Editing a nanobody against an Alteromonas DUF98 protein

One lysine stands out on the target, a DUF98 domain-containing protein from Alteromonas. The starting nanobody wraps it in part of its CDR3 loop, offering backbone hydrogen bonds, a hydrocarbon side chain and an opposite charge. All structures and outcomes described here are computed, and none comes from an experiment.

Target sequence: MEPYYCKTENEQTLFRKDGFVKGWSIPQRGMEKQLPMEEVPPFLRTLLVTDGTVTKSLEAYFWEPVTVVPIDQGLRKAEYDVPWLKVSSGEDVLTREVKLQGANSHSVYATAFSIIRPKIIPAFFRQRLLRGEIGIGMLIRDSGMESYREVLEIGLERFPSFHYDENSNRIEKIKVLFRTYRIVLGGEAAILITERFPKALFE

Starting nanobody: EVQLVESGGGQVETGGSLRLSCQASGSTGSIYSMAWFRQRPGKEREFVATISMFGSSTTYGSSVKGRFTISRDNAKSTVYLQMNSLKPEDTAVYYCYAIAREPDSWGQGTQVTVSS

Modelled complex:
Amino acid sequence: MEPYYCKTENEQTLFRKDGFVKGWSIPQRGMEKQLPMEEVPPFLRTLLVTDGTVTKSLEAYFWEPVTVVPIDQGLRKAEYDVPWLKVSSGEDVLTREVKLQGANSHSVYATAFSIIRPKIIPAFFRQRLLRGEIGIGMLIRDSGMESYREVLEIGLERFPSFHYDENSNRIEKIKVLFRTYRIVLGGEAAILITERFPKALFE
Amino acid sequence: EVQLVESGGGQVETGGSLRLSCQASGSTGSIYSMAWFRQRPGKEREFVATISMFGSSTTYGSSVKGRFTISRDNAKSTVYLQMNSLKPEDTAVYYCYAIAREPDSWGQGTQVTVSS
């Protein structure tokens, strides 16, 4: 059994290949067959590699304001080792889940789930993050800490629908394009983030 | 593959409480969410509650909101459904359901009977 974030530093990543040119493909979780990048909607290909603000990109593409909606946040014990973040099982972590939702359409264009090492975050910013006063982007900009992003994994997976219909006799899974990256702050792996984009909304 | 075993069903009087358990085994790291569904006599199976296995996000069906609470114990790979203020309309077979990277899994079901 492999927990979602239990991969090690020596596991293969697909981020740095010959770019997203014809013939490139990405893993499909739970399947041996890979997904050709030609089958990834073009705008999603851009989102998977961008260092820019995903929210602004979604606003420009869908032409409506996009709201960051908090779903869940809390301090908890890590249930498993998280090697990409150098976290051992039992260590304190801050977890955060948000939706990126169209203000007019109410469509959920993306979700983001984060695992944060609170001891790496200065106490002032940590407290504000816990109170919902700032997001991870603002923490990085305002802390003054040297930072960079490392994309660790990109793929397709079938994930529980963001829109739950209580009248359904099951929970649907939808195809999402995801990327998992970590943010290194001051030389320390500090934040691990998975962003998920429903493929159908971008087609 | 994930296997699910429900327990804690039984008979209880109106207004009473009951706690259902669902223990997961196998490839439990592949589970995104756990849920409870129920099938009342002569009815289609319906949603009761769900909980995310990565955080604590929960969602409830409108007929049980405020009375039922879903929770989890990650160390035991177990999800619970605390059912309070039970009504005869809550009589059903309750099914545990795991939404996973692999094919989804259903438990065998446990009977809950609420007497007048």

Numbering runs sequentially along each chain and follows no antibody scheme. Target residues are always marked as such, and the rest belong to the nanobody. The lysine is target K173, on a strand beside the loop that carries target Y164, E166 and I171. The nanobody's framework lies against that loop, while CDR2 faces target Y4, Y5, R76 and F113. Each mutant is made from the best design so far, called the parent, and is compared with it.

Mutant 1. Y97F+E102Y changes both flanks of CDR3. Y97 rests on target I171 and hydrogen-bonds to its backbone, while the backbone of E102 bonds to target K173. The pair is predicted to diminish binding sharply, and the starting design remains the parent. The mutant has no reliable placement on the target. Phenylalanine lacks the hydroxyl that lets tyrosine bond to a backbone, a plausible cause, although the new ring at 102 may also interfere.

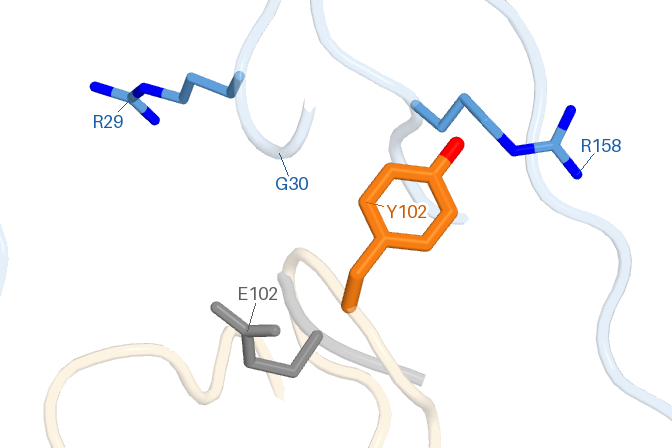
E102Y is shown near target R29, G30 and R158, with the old side chain gray, the new one orange and target residues blue. The close-ups each come from a single predicted structure, whose polar contacts are dashed; the discussion ignores those that don't recur across predictions.

Mutant 2. In Y32R+S57F, the CDR1 tyrosine being replaced hydrogen-bonds to target E157 and lies against target F159 and P160. S57, in CDR2, only grazes target I71, D72 and E97. The calculation strongly disfavors this mutant and finds no dependable binding arrangement. Arginine could in principle pair with the glutamate, but it is probably a poor substitute for a ring against phenylalanine and proline. Bulk at 57 may add to the cost.

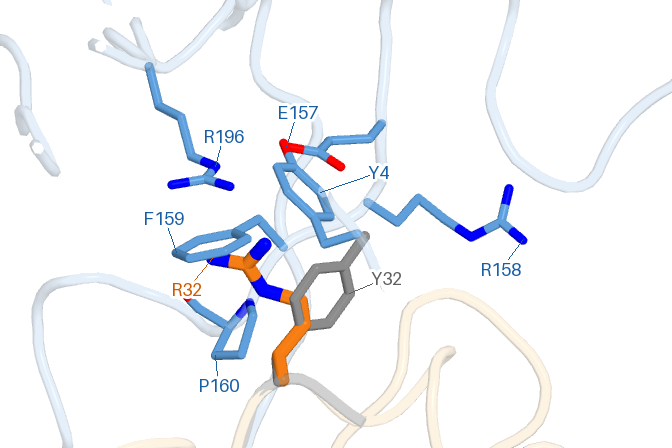
Y32R is laid onto the parent's pose, near target Y4, E157, F159 and P160.

Mutant 3. G29S+I99V adds a small side chain to CDR1 and trims one in CDR3. G29 brushes target M1, E2 and P3, and I99 sits against target P160, I171 and K173. Predicted binding is essentially unchanged, so the parent is kept. V99 retains the same partners, S29 meets target P3, and F54 picks up target E2. Valine is branched and nonpolar like isoleucine, which probably lets it do the same job.

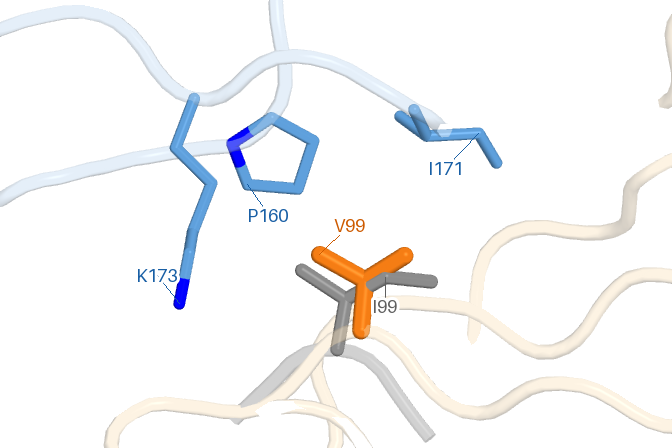
I99V is shown with target P160, I171 and K173.

Mutant 4. S52R+S56G replaces two serines in CDR2. S52 has no lasting contact with the target, whereas S56 hydrogen-bonds to target R76. The mutant comes out ahead in the prediction and becomes the parent. R52 forms a salt bridge with target E97 and lies against target F159, a natural fit for a long side chain with a flat, charged tip. The backbone of G56 bonds to target D72, and that of G55 takes over the link to target R76. F54 gains target Y80, and T50 replaces F47 against target Y164. Both the new charge pair and a more pliable turn could contribute.

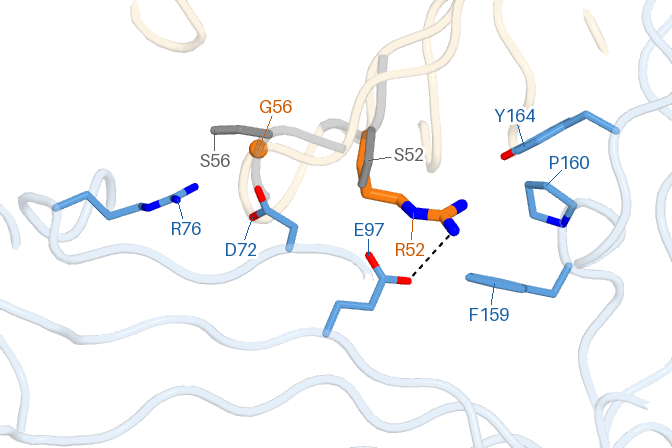
S52R and S56G are shown with target D72, R76, E97 and F159.

Mutant 5. G29P+Y97W stiffens CDR1 where it skims the target's N-terminus and enlarges the ring that bonds to the backbone of target I171. The result falls far behind in the prediction and is discarded. W97 still touches target I171, but the hydrogen bond is gone, and P29 only grazes target E2. The nanobody shifts, separating F47 from target E166 and G56 from target D72. Together with mutant 1, this suggests that the hydroxyl of Y97 matters, though neither mutant tests it alone.

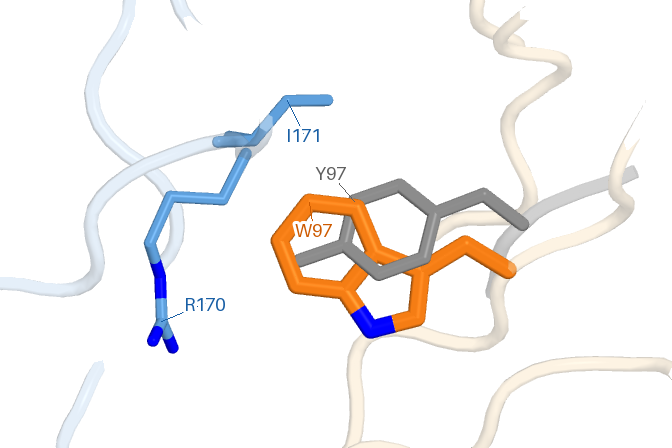
Y97W is shown beside target R170 and I171.

Mutant 6. S30R+A100I enlarges two small residues. S30, in CDR1, has no steady partner, and the backbone of A100, in CDR3, bonds to target K173. The edits are predicted to impair binding severely and are not kept. No trustworthy complex emerges, so contacts cannot locate the fault. One possibility is that a branched side chain at 100 disturbs the way CDR3 presents its backbone to the lysine.

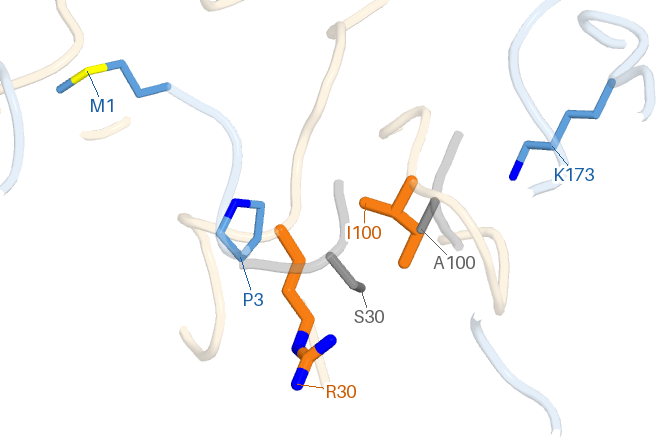
S30R and A100I are shown with target M1, P3 and K173.

Mutant 7. A35G+R52Y removes a CDR1 methyl group that lightly touches target I171 and replaces the arginine that meets target E97 and F159. This mutant is heavily disfavored by the calculation, and the parent stands. Its position on the target is unresolved. Tyrosine cannot form the salt bridge, yet the starting serine did without one, so lost charge is unlikely to be the whole explanation. The ring may fit badly, or glycine may loosen the strand at 35.

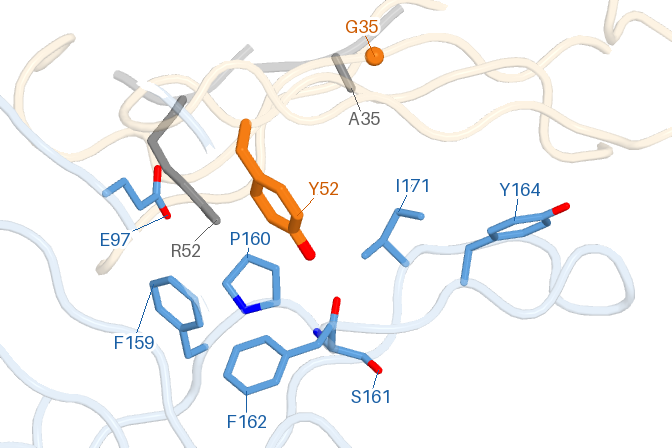
R52Y and A35G are shown with target E97, F159, Y164 and I171.

Mutant 8. G29L+S57R puts larger side chains at two marginal contacts, G29 by the target's N-terminus and S57 by target I71, D72 and E97. Predicted binding is greatly diminished, and both edits are dropped. L29 reaches target Y80, and R57 lies on target I71 without forming a salt bridge to either nearby acid. The hydrogen bonds from G56 to target D72 and from Y97 to target I171 both disappear. The added bulk seems to unseat more valuable interactions than it supplies.

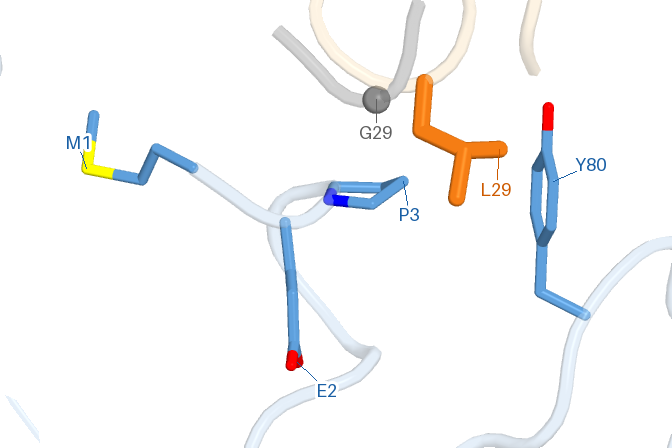
G29L is shown with target M1, E2, P3 and Y80.

Mutant 9. F54Y+R101E adds a hydroxyl in CDR2 and reverses a charge in CDR3. F54 rests on target Y80 and F113, and R101 lies against target R29, which is also positive. The pair is predicted to boost binding and is carried forward as the new parent. Y54 keeps both aromatic partners, adds target P3, Y4 and Y5, and hydrogen-bonds to the backbone of target Y4. E101 forms a salt bridge with target R29, and F47 regains target Y164. Anchoring a ring and turning repulsion into attraction are both credible gains, but their shares cannot be separated.

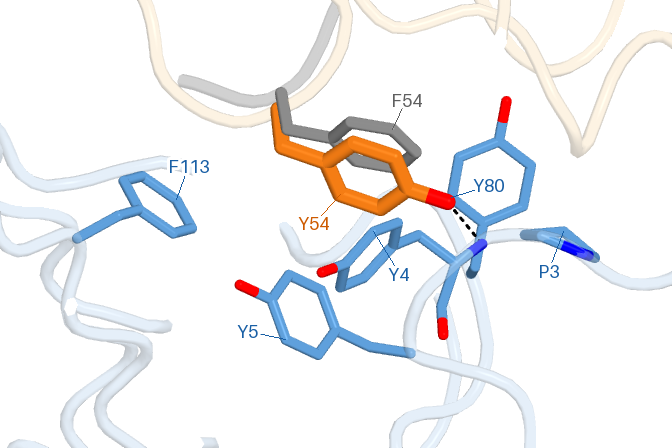
F54Y is shown among target P3, Y4, Y5, Y80 and F113.

Mutant 10. S57A+P103D strips the hydroxyl from the serine skirting target I71, D72 and E97, and replaces a CDR3 proline that has no regular contact. The calculation favors this mutant, which becomes the parent. A57 settles against target D72, and E102 now touches target G30, while D103 itself has no steady partner. A small side chain may let CDR2 sit closely, and losing proline may let CDR3 adjust, but these modest contact changes explain the result only in part.

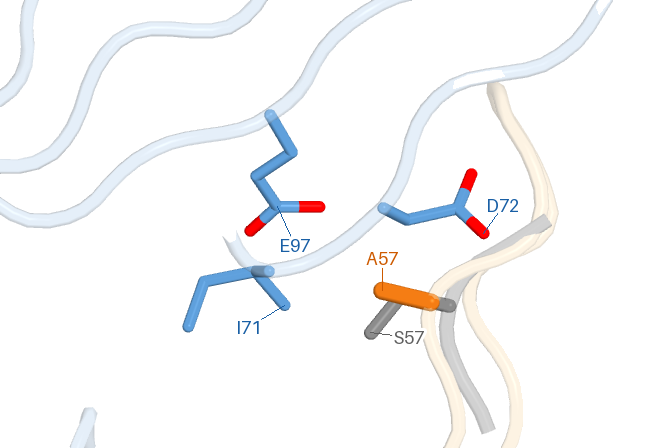
S57A is shown with target I71, D72 and E97.

Mutant 11. G29Y+I99F introduces rings in place of the glycine near the target's N-terminus and the isoleucine against target P160, I171 and K173. It comes out far behind in the prediction and is set aside. Y29 covers target M1, E2 and P3, F99 adds target F162, and D104 presses on target K173. In the framework, however, F37 loses target N169 and R170, and S62 loses its backbone bond to target E166. The rings may prop the framework away from that loop, so local gains can mislead.

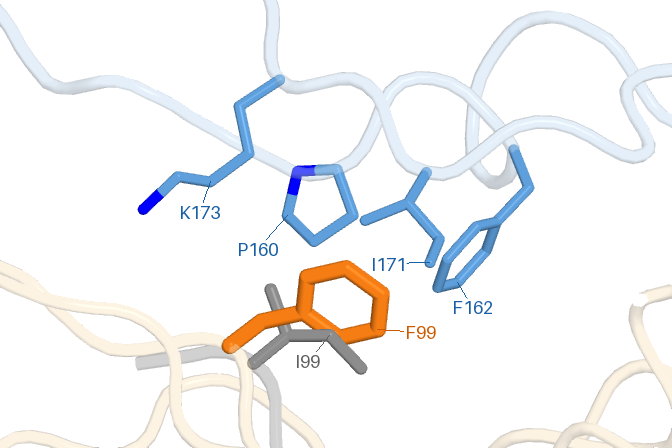
I99F is shown with target P160, F162, I171 and K173.

Mutant 12. R52K+D104E preserves both charges. R52 pairs with target E97 while lying on target F159, and D104, in CDR3, pairs with target K173. The mutant is predicted to impair binding markedly, leaving the parent in place. The calculation cannot settle on a complex. Lysine lacks arginine's flat tip and glutamate is longer than aspartate, so the geometry of at least one salt bridge probably matters as well as its charge.

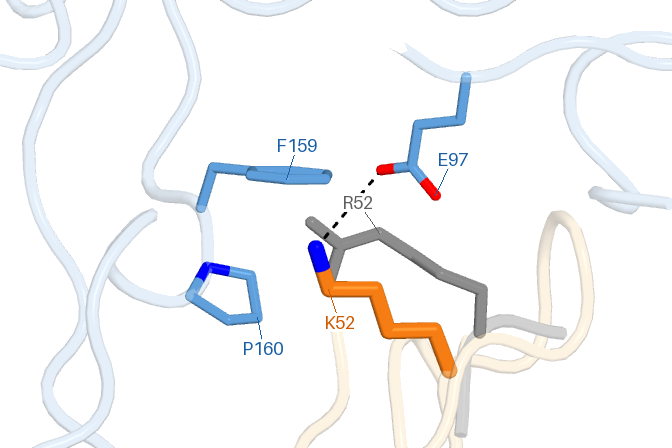
R52K is shown with target E97, F159 and P160.

Mutant 13. R52L+I99D makes the partner of target E97 nonpolar and puts an acid where isoleucine meets target P160, I171 and K173. The calculation disfavors it by a wide margin, and neither edit is retained. Again there is no credible docked structure. Leucine gives up the salt bridge. Aspartate might seem suited to the lysine, but it would also bring a charge against proline and isoleucine, where shedding water is probably costly.

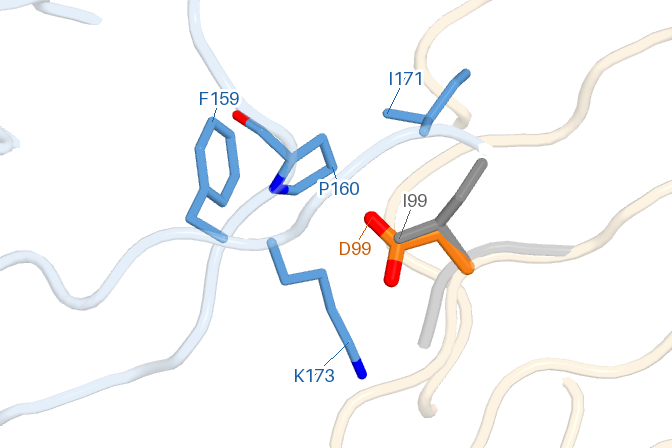
I99D is laid onto the parent's pose, near target F159, P160, I171 and K173.

Mutant 14. G29K+G55Y replaces two glycines. G29 skims the target's N-terminus, and G55, in the CDR2 turn, lightly touches target D72, R76, T95 and F113. Predicted binding is much diminished, so the parent is unchanged. K29 forms a salt bridge with target E2 and a backbone bond with target M1. Y55 lies on target F113, with its backbone bonded to target R76. Meanwhile Y32 stops resting on target Y4 and E157, and Y54 loses its bond to the backbone of target Y4. The newcomers appear to displace the established tyrosines.

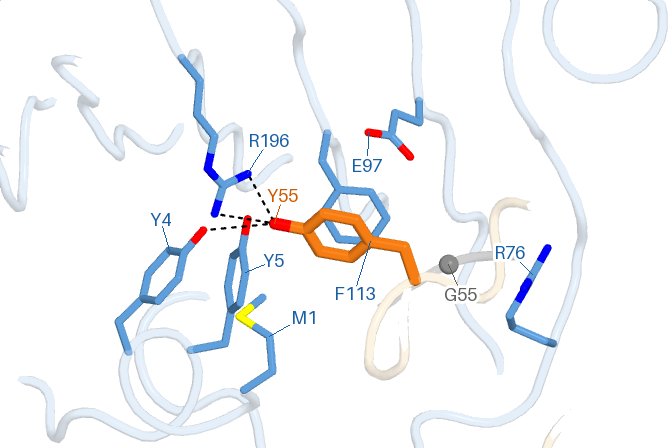
G55Y is shown with target Y4, Y5, R76, E97 and F113.

Mutant 15. G29D+Y54W puts an acid by the target's N-terminus and enlarges the ring that bonds to the backbone of target Y4 and sits among target Y5, Y80 and F113. The mutant comes out behind in the prediction, though not drastically, and is not adopted. D29 touches target P3, and N74 gains target Y80. W54 keeps target Y5 and F113 and adds target E2 and I115, but loses target Y80 and the hydrogen bond. Y32 also parts from target Y4. The patch seems to accept several aromatic rings while suiting tyrosine best, although D29 may share the cost.

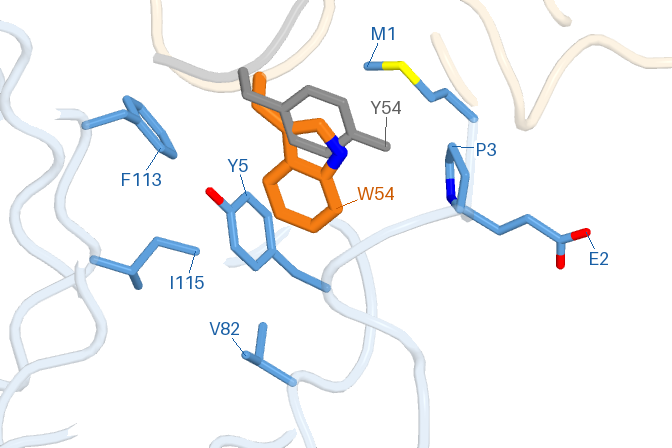
Y54W is shown with target E2, Y5, F113 and I115.

The best design overall is mutant 10, which carries S52R+F54Y+S56G+S57A+R101E+P103D. It is predicted to bind far better than the starting nanobody, and its interface is modelled with confidence.

Final nanobody: EVQLVESGGGQVETGGSLRLSCQASGSTGSIYSMAWFRQRPGKEREFVATIRMYGGATTYGSSVKGRFTISRDNAKSTVYLQMNSLKPEDTAVYYCYAIAEEDDSWGQGTQVTVSS

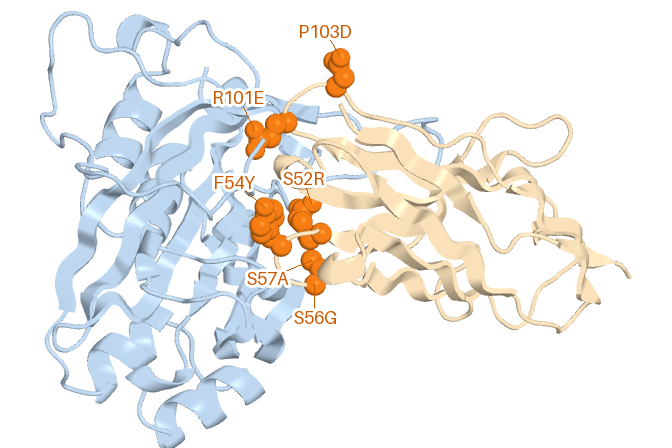
The final complex is shown with the target pale blue, the nanobody pale orange and the side chains that differ from the start as orange spheres.

The predictions favor tyrosines that combine ring contact with a hydrogen bond: Y32 at target E157, F159 and P160, Y54 in the aromatic patch around target Y4, and Y97 at target I171. They favor matched charges, with R52 at target E97, E101 at target R29 and D104 at target K173. Position 99 suits isoleucine or valine, beside a CDR3 backbone free to bond to that lysine. In the framework, F37, F47 and S62 hold the target loop from E166 to I171, while R72 and N74 engage target E79.

Because edits came in pairs, the cautions are inferences. The predictions favor keeping positions 55 to 57 and 100 small and position 29 as glycine or serine. They argue against a ring or an acid at 99 and against replacing R52, even with lysine. Above all, they disfavor added bulk that wins a local contact at the expense of the tyrosines or the framework.